# Fitting a nanobody to a helix-turn-helix domain

Where helices end and turn into loops, a protein can expose backbone groups, charged side chains and nonpolar patches side by side. A binder covering such a site has to replace the water it displaces from polar groups while fitting closely against the nonpolar ones. Here the target is a helix-turn-helix domain-containing protein from Actinomycetes, and the binder is a nanobody with three binding loops, CDR1 to CDR3. All structures and outcomes come from computational prediction, and real molecules may behave differently.

Target sequence: MPADDHRVITRLEALLDERGMTLAALADATGVTVVNLSVLKNNRAKAIRFSTLTAICDALACEPGDVLVLG

Starting nanobody: QVQLVESGGGSVQAGGSLRLSCAASGSTSRILLMGWFRQAPGKEREGVAALLVKVGQPYYANSVKGRFTVSLDNAKNTVYLQMNSLKPEDTALYYCAAQVTPVRKLLDPEEYDYWGQGTQVTVSA

Structure prediction before any mutation:
């Protein structure tokens, strides 16, 4: 399964804006590096661990389907 | 289950300050969101402020931004609303609310399942 052959995109930037939250604050809350969150926010991630997705959703009070959609 | 108890309401002259407290008990580790709401006589309940608990990130209604501050004391499971520069239009019954599941809108009262009984704030001219 090729890692780059997908249509998954994130809505993380929109969620951060809706919550009034910075990427740095999310990094601090989730334990995920700012670099990795930036990769995700800019739709450059090839994968996401479910534990990372859970942490993001807990921090933003949102569902996994709010974070990940198909383009 | 989550139980919420507000305190700190009272009467104050315009320009004054009050601090409201909301003590949470029960399954508090599951709380994702804490909010403050208010309802004036004859009006609908409206959102004042919210806190994303896991981050400590506040969110405010435009009408109170710069005057009100929400904060959390994790050790006491207590959320505070510091209200400064109070105006007569801030007069209302203030409610604390909490939610343990994802929400769409932080200041929409319909998103919250757990509510306190309210504490009255009266601001005289």
């Amino acid at each position: 399964m090729p890692a780059d052959d997908h249509r998954v995109i994130t809505r993380l930037e929109a969620l951060l804006d809706e919550r009034g939250m910075t990427l740095a604050a999310l990094a601090d809350a989730t334990g995920v590096t700012v670099v990795n969150l930036s990769v995700l926010k800019n739709n450059r991630a090839k994968a996401i661990r479910f534990s990372t997705l859970t942490a993001i959703c807990d921090a933003l009070a949102c569902e996994p389907g709010d974070v990940l959609v198909l383009g | 289950q989550v139980q919420l108890v507000e305190s700190g309401g009272g009467s104050v002259q315009a320009g004054g300050s009050l601090r409201l407290s909301c003590a949470a008990s029960g399954s508090t580790s599951r709380i994702l969101l804490m909010g403050w709401f208010r309802q004036a006589p004859g009006k609908e309940r409206e959102g004042v402020a919210a806190l994303l608990v896991k981050v400590g990130q506040p969110y405010y209604a435009n009408s109170v931004k710069g005057r009100f501050t929400v904060s959390l004391d994790n050790a006491k499971n207590t959320v505070y609303l510091q209200m400064n520069s109070l105006k007569p239009e801030d007069t209302a019954l203030y409610y604390c609310a909490a939610q343990v599941t994802p929400v769409r809108k932080l200041l929409d009262p319909e998103e919250y399942d757990y509510w306190g009984q309210g504490t009255q704030v009266t601001v005289s001219a």

Residues are numbered sequentially along each chain, not by an antibody scheme. Each round edits the best design so far and is compared with it.

## The Met21 patch and the helix end at Glu18

Round 1 introduces Val55Leu in CDR2, and the variant scores far below the starting design. The binder's Val55 rests against the target's Met21, Ala29 and Ala59, whereas with leucine the nanobody cannot be placed reliably. Leucine is longer and branches farther from the backbone, so this nonpolar patch probably has too little room for it. Valine stays.

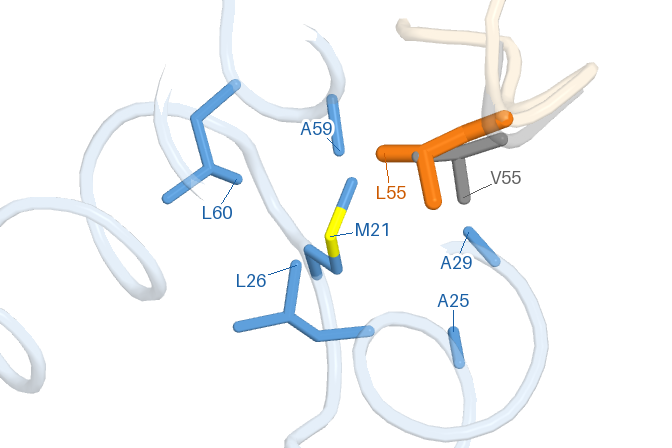
Val55Leu beside the target's Met21, Ala29 and Ala59, with the old side chain gray, the new one orange and target residues blue. Only one of the repeated predictions is pictured each time, with dashes for its possible hydrogen bonds; the text counts only contacts that most of the models share.

In round 2, Tyr59Lys/Leu106Met is favored by the calculation and carried forward. In CDR2, Tyr59 only grazes the target's Glu18 and Arg19, while lysine forms a salt bridge with Glu18 and a hydrogen bond to its backbone. In CDR3, Met106 keeps leucine's contact with the target's Arg19 and adds a backbone hydrogen bond to Glu18. A positive charge plausibly suits this acidic helix end, though neither edit can be credited separately.

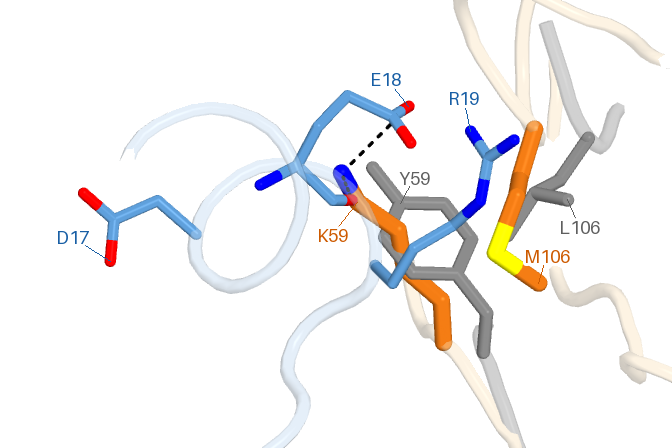
Tyr59Lys/Leu106Met near the target's Asp17, Glu18 and Arg19.

Leu52Ser/Asp113Ser, in round 3, scores above that design and replaces it. In CDR2, Leu52 leans on the target's Arg19 and Leu60; serine gives this up and hydrogen-bonds to the backbone of the target's Ala59. The binder's Leu33, Lys54 and Val55 gain contacts, although its Gln57 loses a hydrogen bond to the target's Gly20. A smaller residue may let the loops settle closer. Position 113 in CDR3 has no lasting target contact either way, but a contribution from it cannot be excluded.

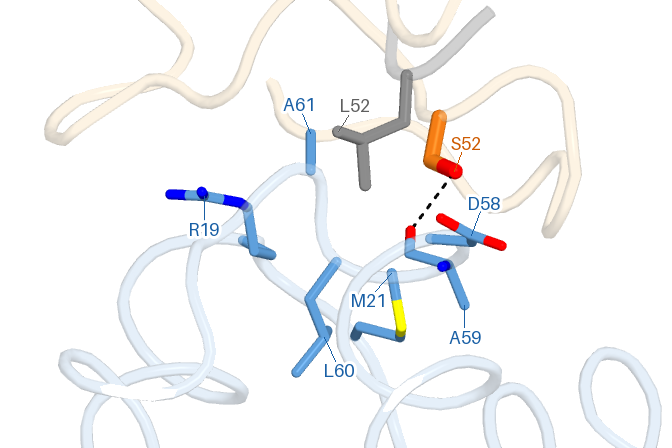
Leu52Ser with the target's Arg19, Ala59, Leu60 and neighbors.

Round 4 brings Met106Ile, which the calculation also favors, so isoleucine is kept. Both residues lie against the target's Arg19 and make a backbone hydrogen bond to Glu18, leaving the gain unexplained by the contacts. The stiffer, β-branched isoleucine may steady CDR3.

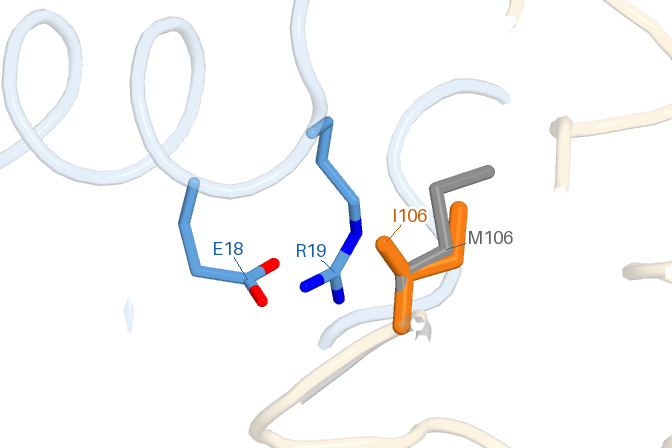
Met106Ile beside the target's Glu18 and Arg19.

## CDR3 along Arg19 and its neighboring loops

In round 5, Leu32Val/Arg104Phe is strongly disfavored. In CDR1, valine retains leucine's contact with the target's Ala61. In CDR3, Phe104 preserves arginine's backbone hydrogen bond to the target's Arg19 and also reaches Leu15, Glu18 and Asp66. Across the interface, however, the binder's Val55 leaves the target's Ala25 and Ala29, and its Gln57 loses a hydrogen bond it now makes to Thr22. The pair may tilt the nanobody, gaining contact at CDR3 at the expense of CDR2, and is dropped.

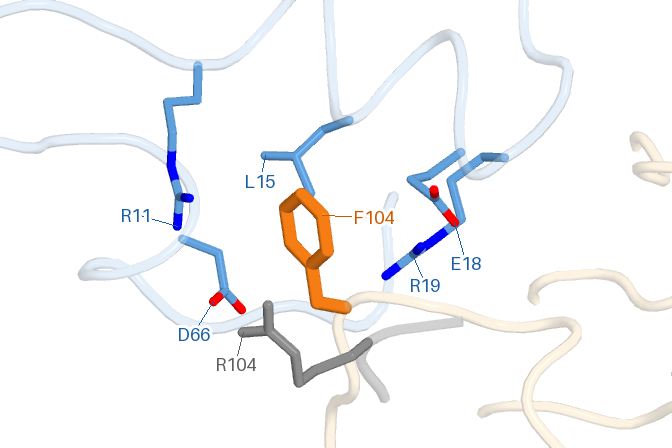
Arg104Phe among the target's Leu15, Glu18, Arg19 and Asp66.

Round 6 combines Val55Ile/Val103Ala, which falls far below the best design so far. In CDR3, Ala103 keeps valine's backbone hydrogen bonds to the target's Arg19 and Ala61. Ile55 still meets the target's Met21, Ala29 and Ala59 but loses Ala25, and the binder's Gln57 withdraws from Thr22 and Ala25. This agrees with crowding at position 55, although the smaller residue at 103 could also be responsible. Both valines remain.

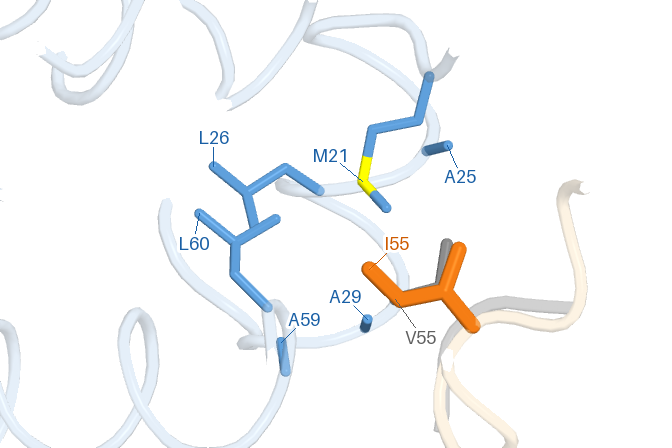
Val55Ile against the target's Met21, Ala25, Ala29 and Ala59.

The calculation disfavors Arg104Lys/Ile106Tyr in round 7, and it is set aside. Both positions keep their backbone hydrogen bonds. Lysine adds a salt bridge to the target's Asp66, and tyrosine extends to its Leu60, hydrogen-bonding to the backbone there. Meanwhile the binder's Gln57 and Lys59 lose close contact with the target's Thr22 and Gly20, respectively. As in round 5, new CDR3 interactions coincide with a looser CDR2.

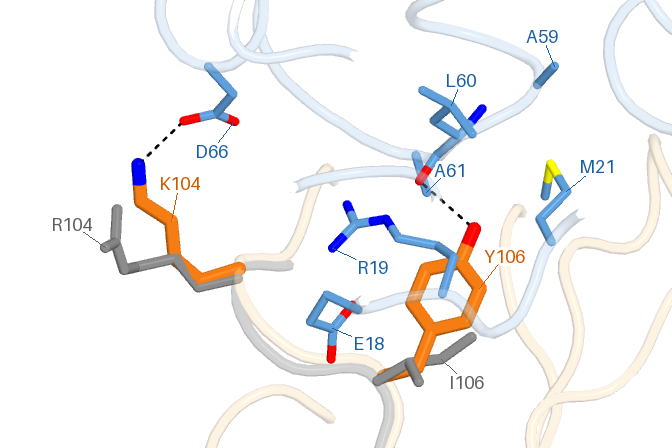
Arg104Lys/Ile106Tyr with the target's Glu18, Arg19, Leu60 and Asp66.

## The target's Asp58 to Asp66 stretch

With Lys54Arg, round 8 scores about level with the best design so far, and lysine is retained. Either side chain at this CDR2 position lies along the target's Asp58 and Ala59. Both are long and positively charged, and arginine's broader head finds no new partner, which probably explains the tie.

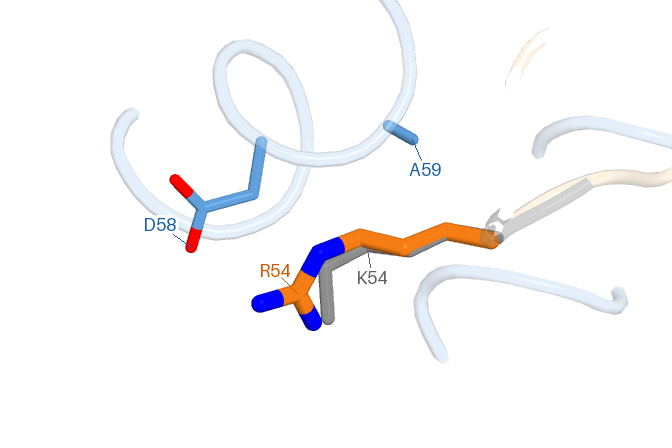
Lys54Arg beside the target's Asp58 and Ala59.

Round 9 pairs Val55Ala/Pro102Val and scores below the best design so far, so neither is kept. Ala55 touches the target's Met21 and Ala59 but falls short of Ala25 and Ala29. In CDR3, Val102 holds the target's Ala61 and Cys62 but loses proline's contact with Glu63, and the binder's adjacent Val103 loses its backbone hydrogen bond to Ala61. Alanine may underfill its patch, and proline's ring may be needed to align the next residue; the two effects are not separated.

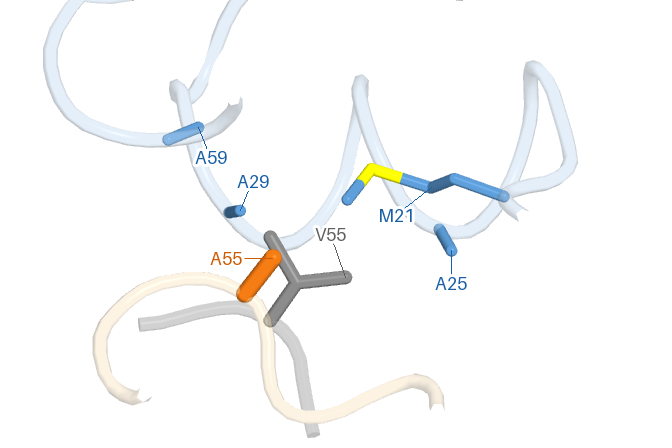
Val55Ala facing the target's Met21, Ala25, Ala29 and Ala59.

Leu32Met/Pro102Trp, in round 10, is heavily disfavored and discarded. The binder's Leu32 and Pro102 both meet the target's Ala61, with proline also spanning Cys62 and Glu63, but the variant yields no dependable arrangement of the two proteins. Tryptophan is much bulkier than proline and lacks its backbone restraint, making it a plausible cause, though methionine may contribute.

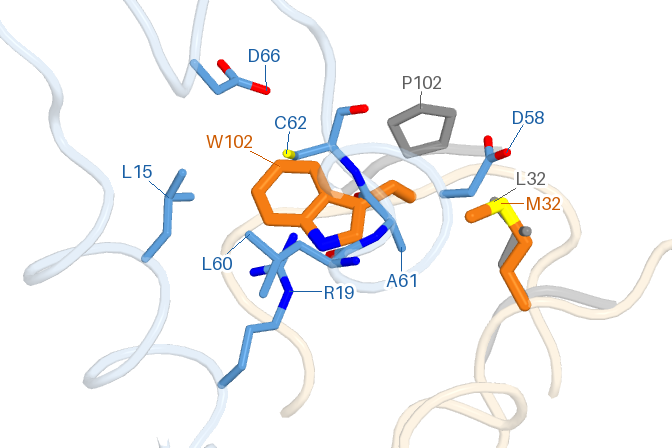
Leu32Met/Pro102Trp laid onto the earlier design's pose, near the target's Arg19, Ala61 and Cys62.

In round 11, Val103Tyr/Ile106Leu scores far lower and is not adopted. The model no longer settles on a complex, so the backbone hydrogen bonds from these positions to the target's Glu18, Arg19 and Ala61 cannot be traced. Leucine at 106 was compatible with the starting complex, which casts suspicion on tyrosine: its ring may not fit where the two backbones approach so closely.

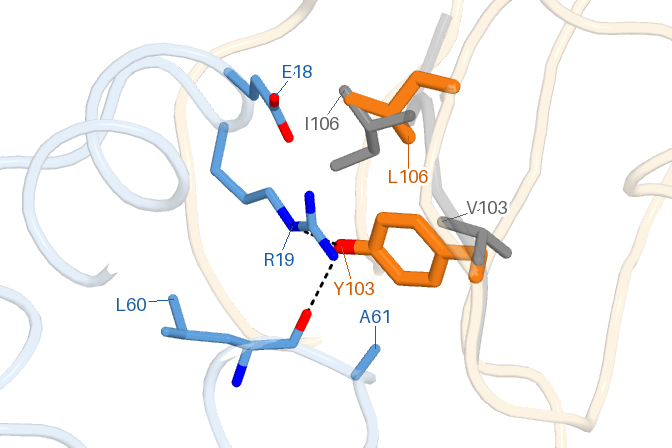
Val103Tyr/Ile106Leu near the target's Glu18, Arg19, Leu60 and Ala61.

Arg104Asn, in round 12, is neither favored nor disfavored to any clear degree, and arginine stays. Asparagine makes the same backbone hydrogen bond to the target's Arg19. Since a main-chain bond needs no particular side chain, the length and charge of arginine appear dispensable here.

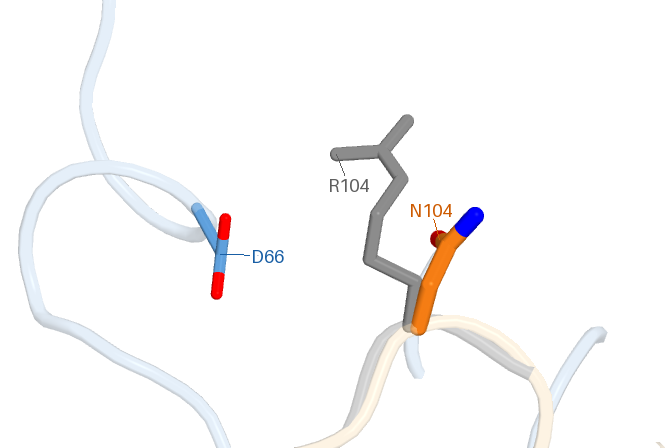
Arg104Asn with the target's Asp66.

## The Gly20 turn and its flanks

Round 13 makes the edit Pro58Glu in CDR2, which the calculation strongly disfavors. The binder's Pro58 merely brushes the target's Gly20, yet with glutamate no reliable complex emerges. Lost contact can hardly explain this. Proline may fix the backbone between the binder's Gln57 and Lys59, or added negative charge may be unwelcome near the target's Asp17 and Glu18. Proline is retained.

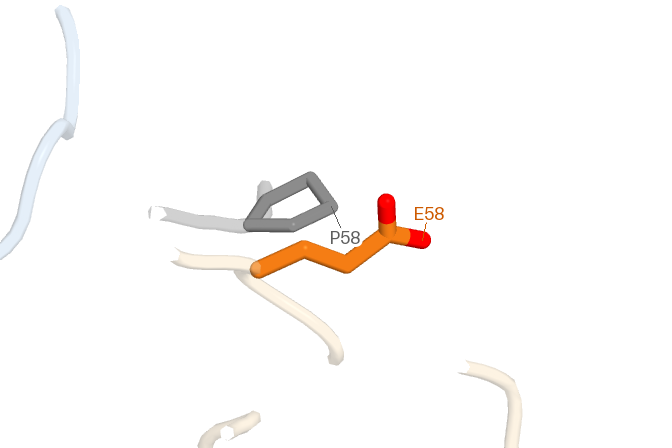
Pro58Glu, with no target residue close enough to be drawn.

Gln57Phe/Lys59Tyr, in round 14, scores far below the best design so far and is dropped. The binder's Gln57 lies across the target's Met21, Thr22 and Ala25, hydrogen-bonding to both the side chain and backbone of Thr22. Its Lys59 runs along the target's Glu18 to Gly20 and bonds to the Glu18 backbone, by now without a steady salt bridge. The variant's placement is uncertain. Phenylalanine cannot reproduce glutamine's bonds, and tyrosine made little contact here earlier, so both edits may cost something.

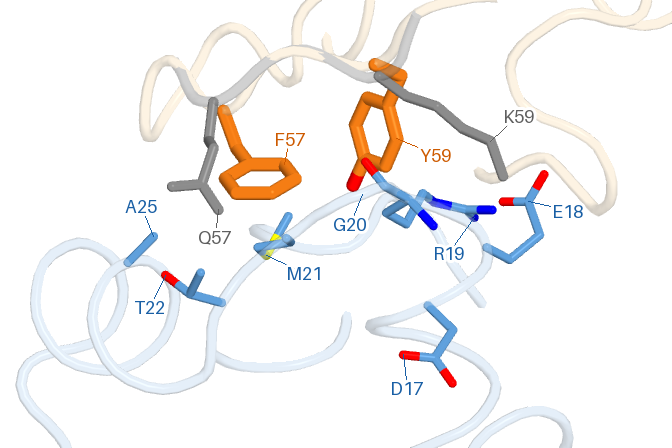
Gln57Phe/Lys59Tyr laid onto the earlier design's pose, along the target's Asp17 to Thr22 and Ala25.

In round 15, Leu33Phe/Leu-flanked CDR1 is edited together with CDR2 as Leu33Phe/Ser52Arg, and the pair is strongly disfavored and left behind. The binder's Leu33 touches the target's Ala61 and its Ser52 bonds to the backbone of Ala59, but the larger replacements give no trustworthy complex. Crowding is a reasonable guess, and arginine would also bring positive charge close to the target's Arg19.

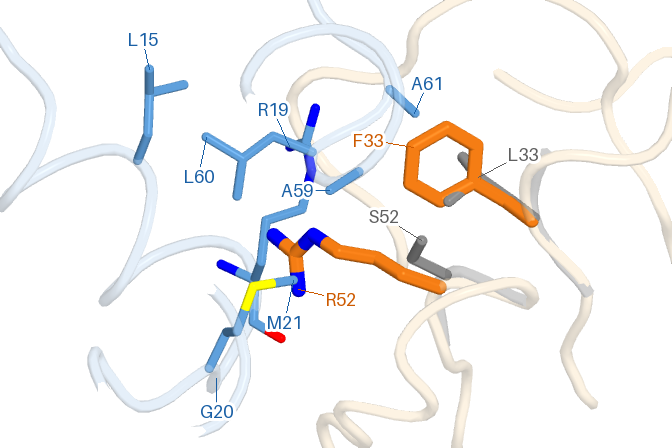
Leu33Phe/Ser52Arg laid onto the earlier design's pose, near the target's Arg19, Ala59 and Ala61.

Round 16 introduces Val103Ser/Ile106Tyr, which scores far lower and is not kept. Where valine and isoleucine held the CDR3 backbone against the target's Glu18, Arg19 and Ala61, the model now finds no secure placement. Tyr106 still allowed a complex in round 7, so serine or the combination is suspect. Valine's branched side chain may favor the extended backbone shape that these hydrogen bonds require.

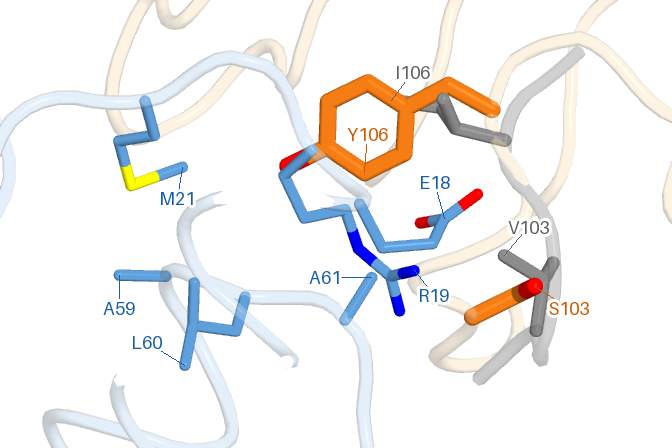
Val103Ser/Ile106Tyr laid onto the earlier design's pose, near the target's Glu18, Arg19 and Ala61.

Lys105Asn, in round 17, is disfavored by the calculation, so this CDR3 lysine stays. Both residues make only glancing contact with the target's Glu18 and Arg19, and the contacts do not account for the drop. Lysine may supply a longer-range attraction to the acidic helix end.

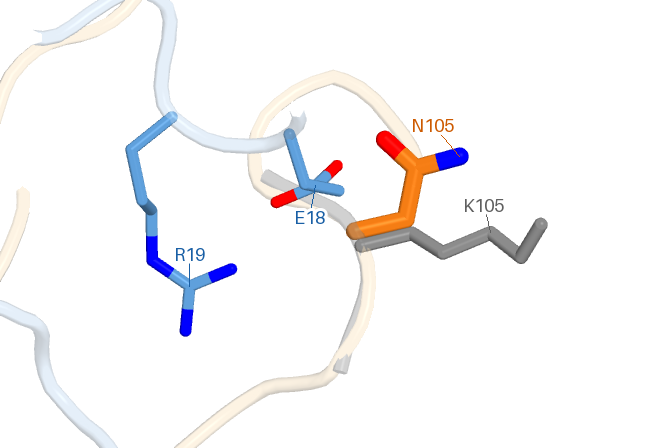
Lys105Asn near the target's Glu18 and Arg19.

In round 18, Lys54His/Gln57Met scores below the best design so far and is set aside. His54 keeps the target's Asp58 but loses Ala59. Met57 covers the target's Met21, Thr22 and Ala25 as glutamine does, without the hydrogen bonds to Thr22. Matching glutamine's size may therefore be insufficient, though the shorter, mostly neutral histidine could share the cost.

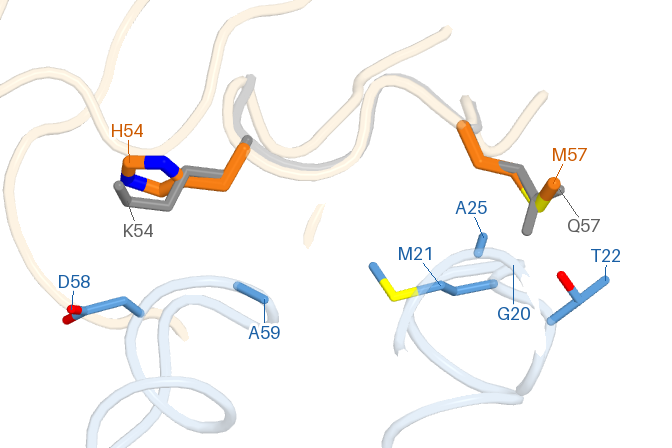
Lys54His/Gln57Met with the target's Met21, Thr22, Ala25, Asp58 and Ala59.

## What the target asks of a binder

The best design overall comes from round 4 and carries Leu52Ser/Tyr59Lys/Leu106Ile/Asp113Ser. It scores far above the starting nanobody, and its interface is predicted with confidence.

Final nanobody: QVQLVESGGGSVQAGGSLRLSCAASGSTSRILLMGWFRQAPGKEREGVAALSVKVGQPKYANSVKGRFTVSLDNAKNTVYLQMNSLKPEDTALYYCAAQVTPVRKILDPEEYSYWGQGTQVTVSA

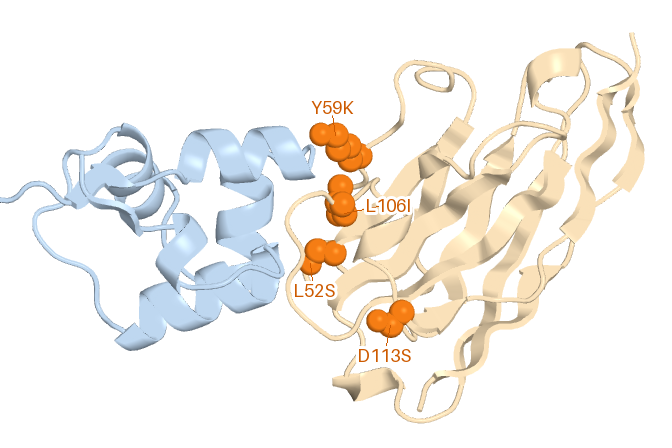
The whole final complex, with the target pale blue, the binder pale orange and side chains that differ from the start as orange spheres.

The predictions favor a binder that uses compact side chains and backbone hydrogen bonds. In CDR2, they favor valine at 55 for the patch formed by the target's Met21, Ala25, Ala29 and Ala59. Around it they prefer a small hydrogen-bond donor at 52, lysine or arginine at 54, glutamine at 57 for the target's Thr22, proline at 58, and lysine at 59 for the target's Glu18.

In CDR3, the favored arrangement has Pro102 against the target's Ala61 to Glu63, Val103 bonded through its backbone to Arg19 and Ala61, and Ile106 against Arg19. Position 104 accepts arginine or asparagine, while 105 prefers lysine to asparagine. The CDR1 leucines at 32 and 33 cover the target's Ala61. Several of these preferences rest on paired edits and are less certain than those for Val55, Pro58, Lys105 and Ile106.

The predictions argue against enlarging position 55, replacing either proline, removing the hydrogen-bonding group at 57, or putting bulky residues where the backbones meet. Extra contacts from CDR3 are not favored when they come with a looser fit of CDR2 against the target's Gly20 to Ala29.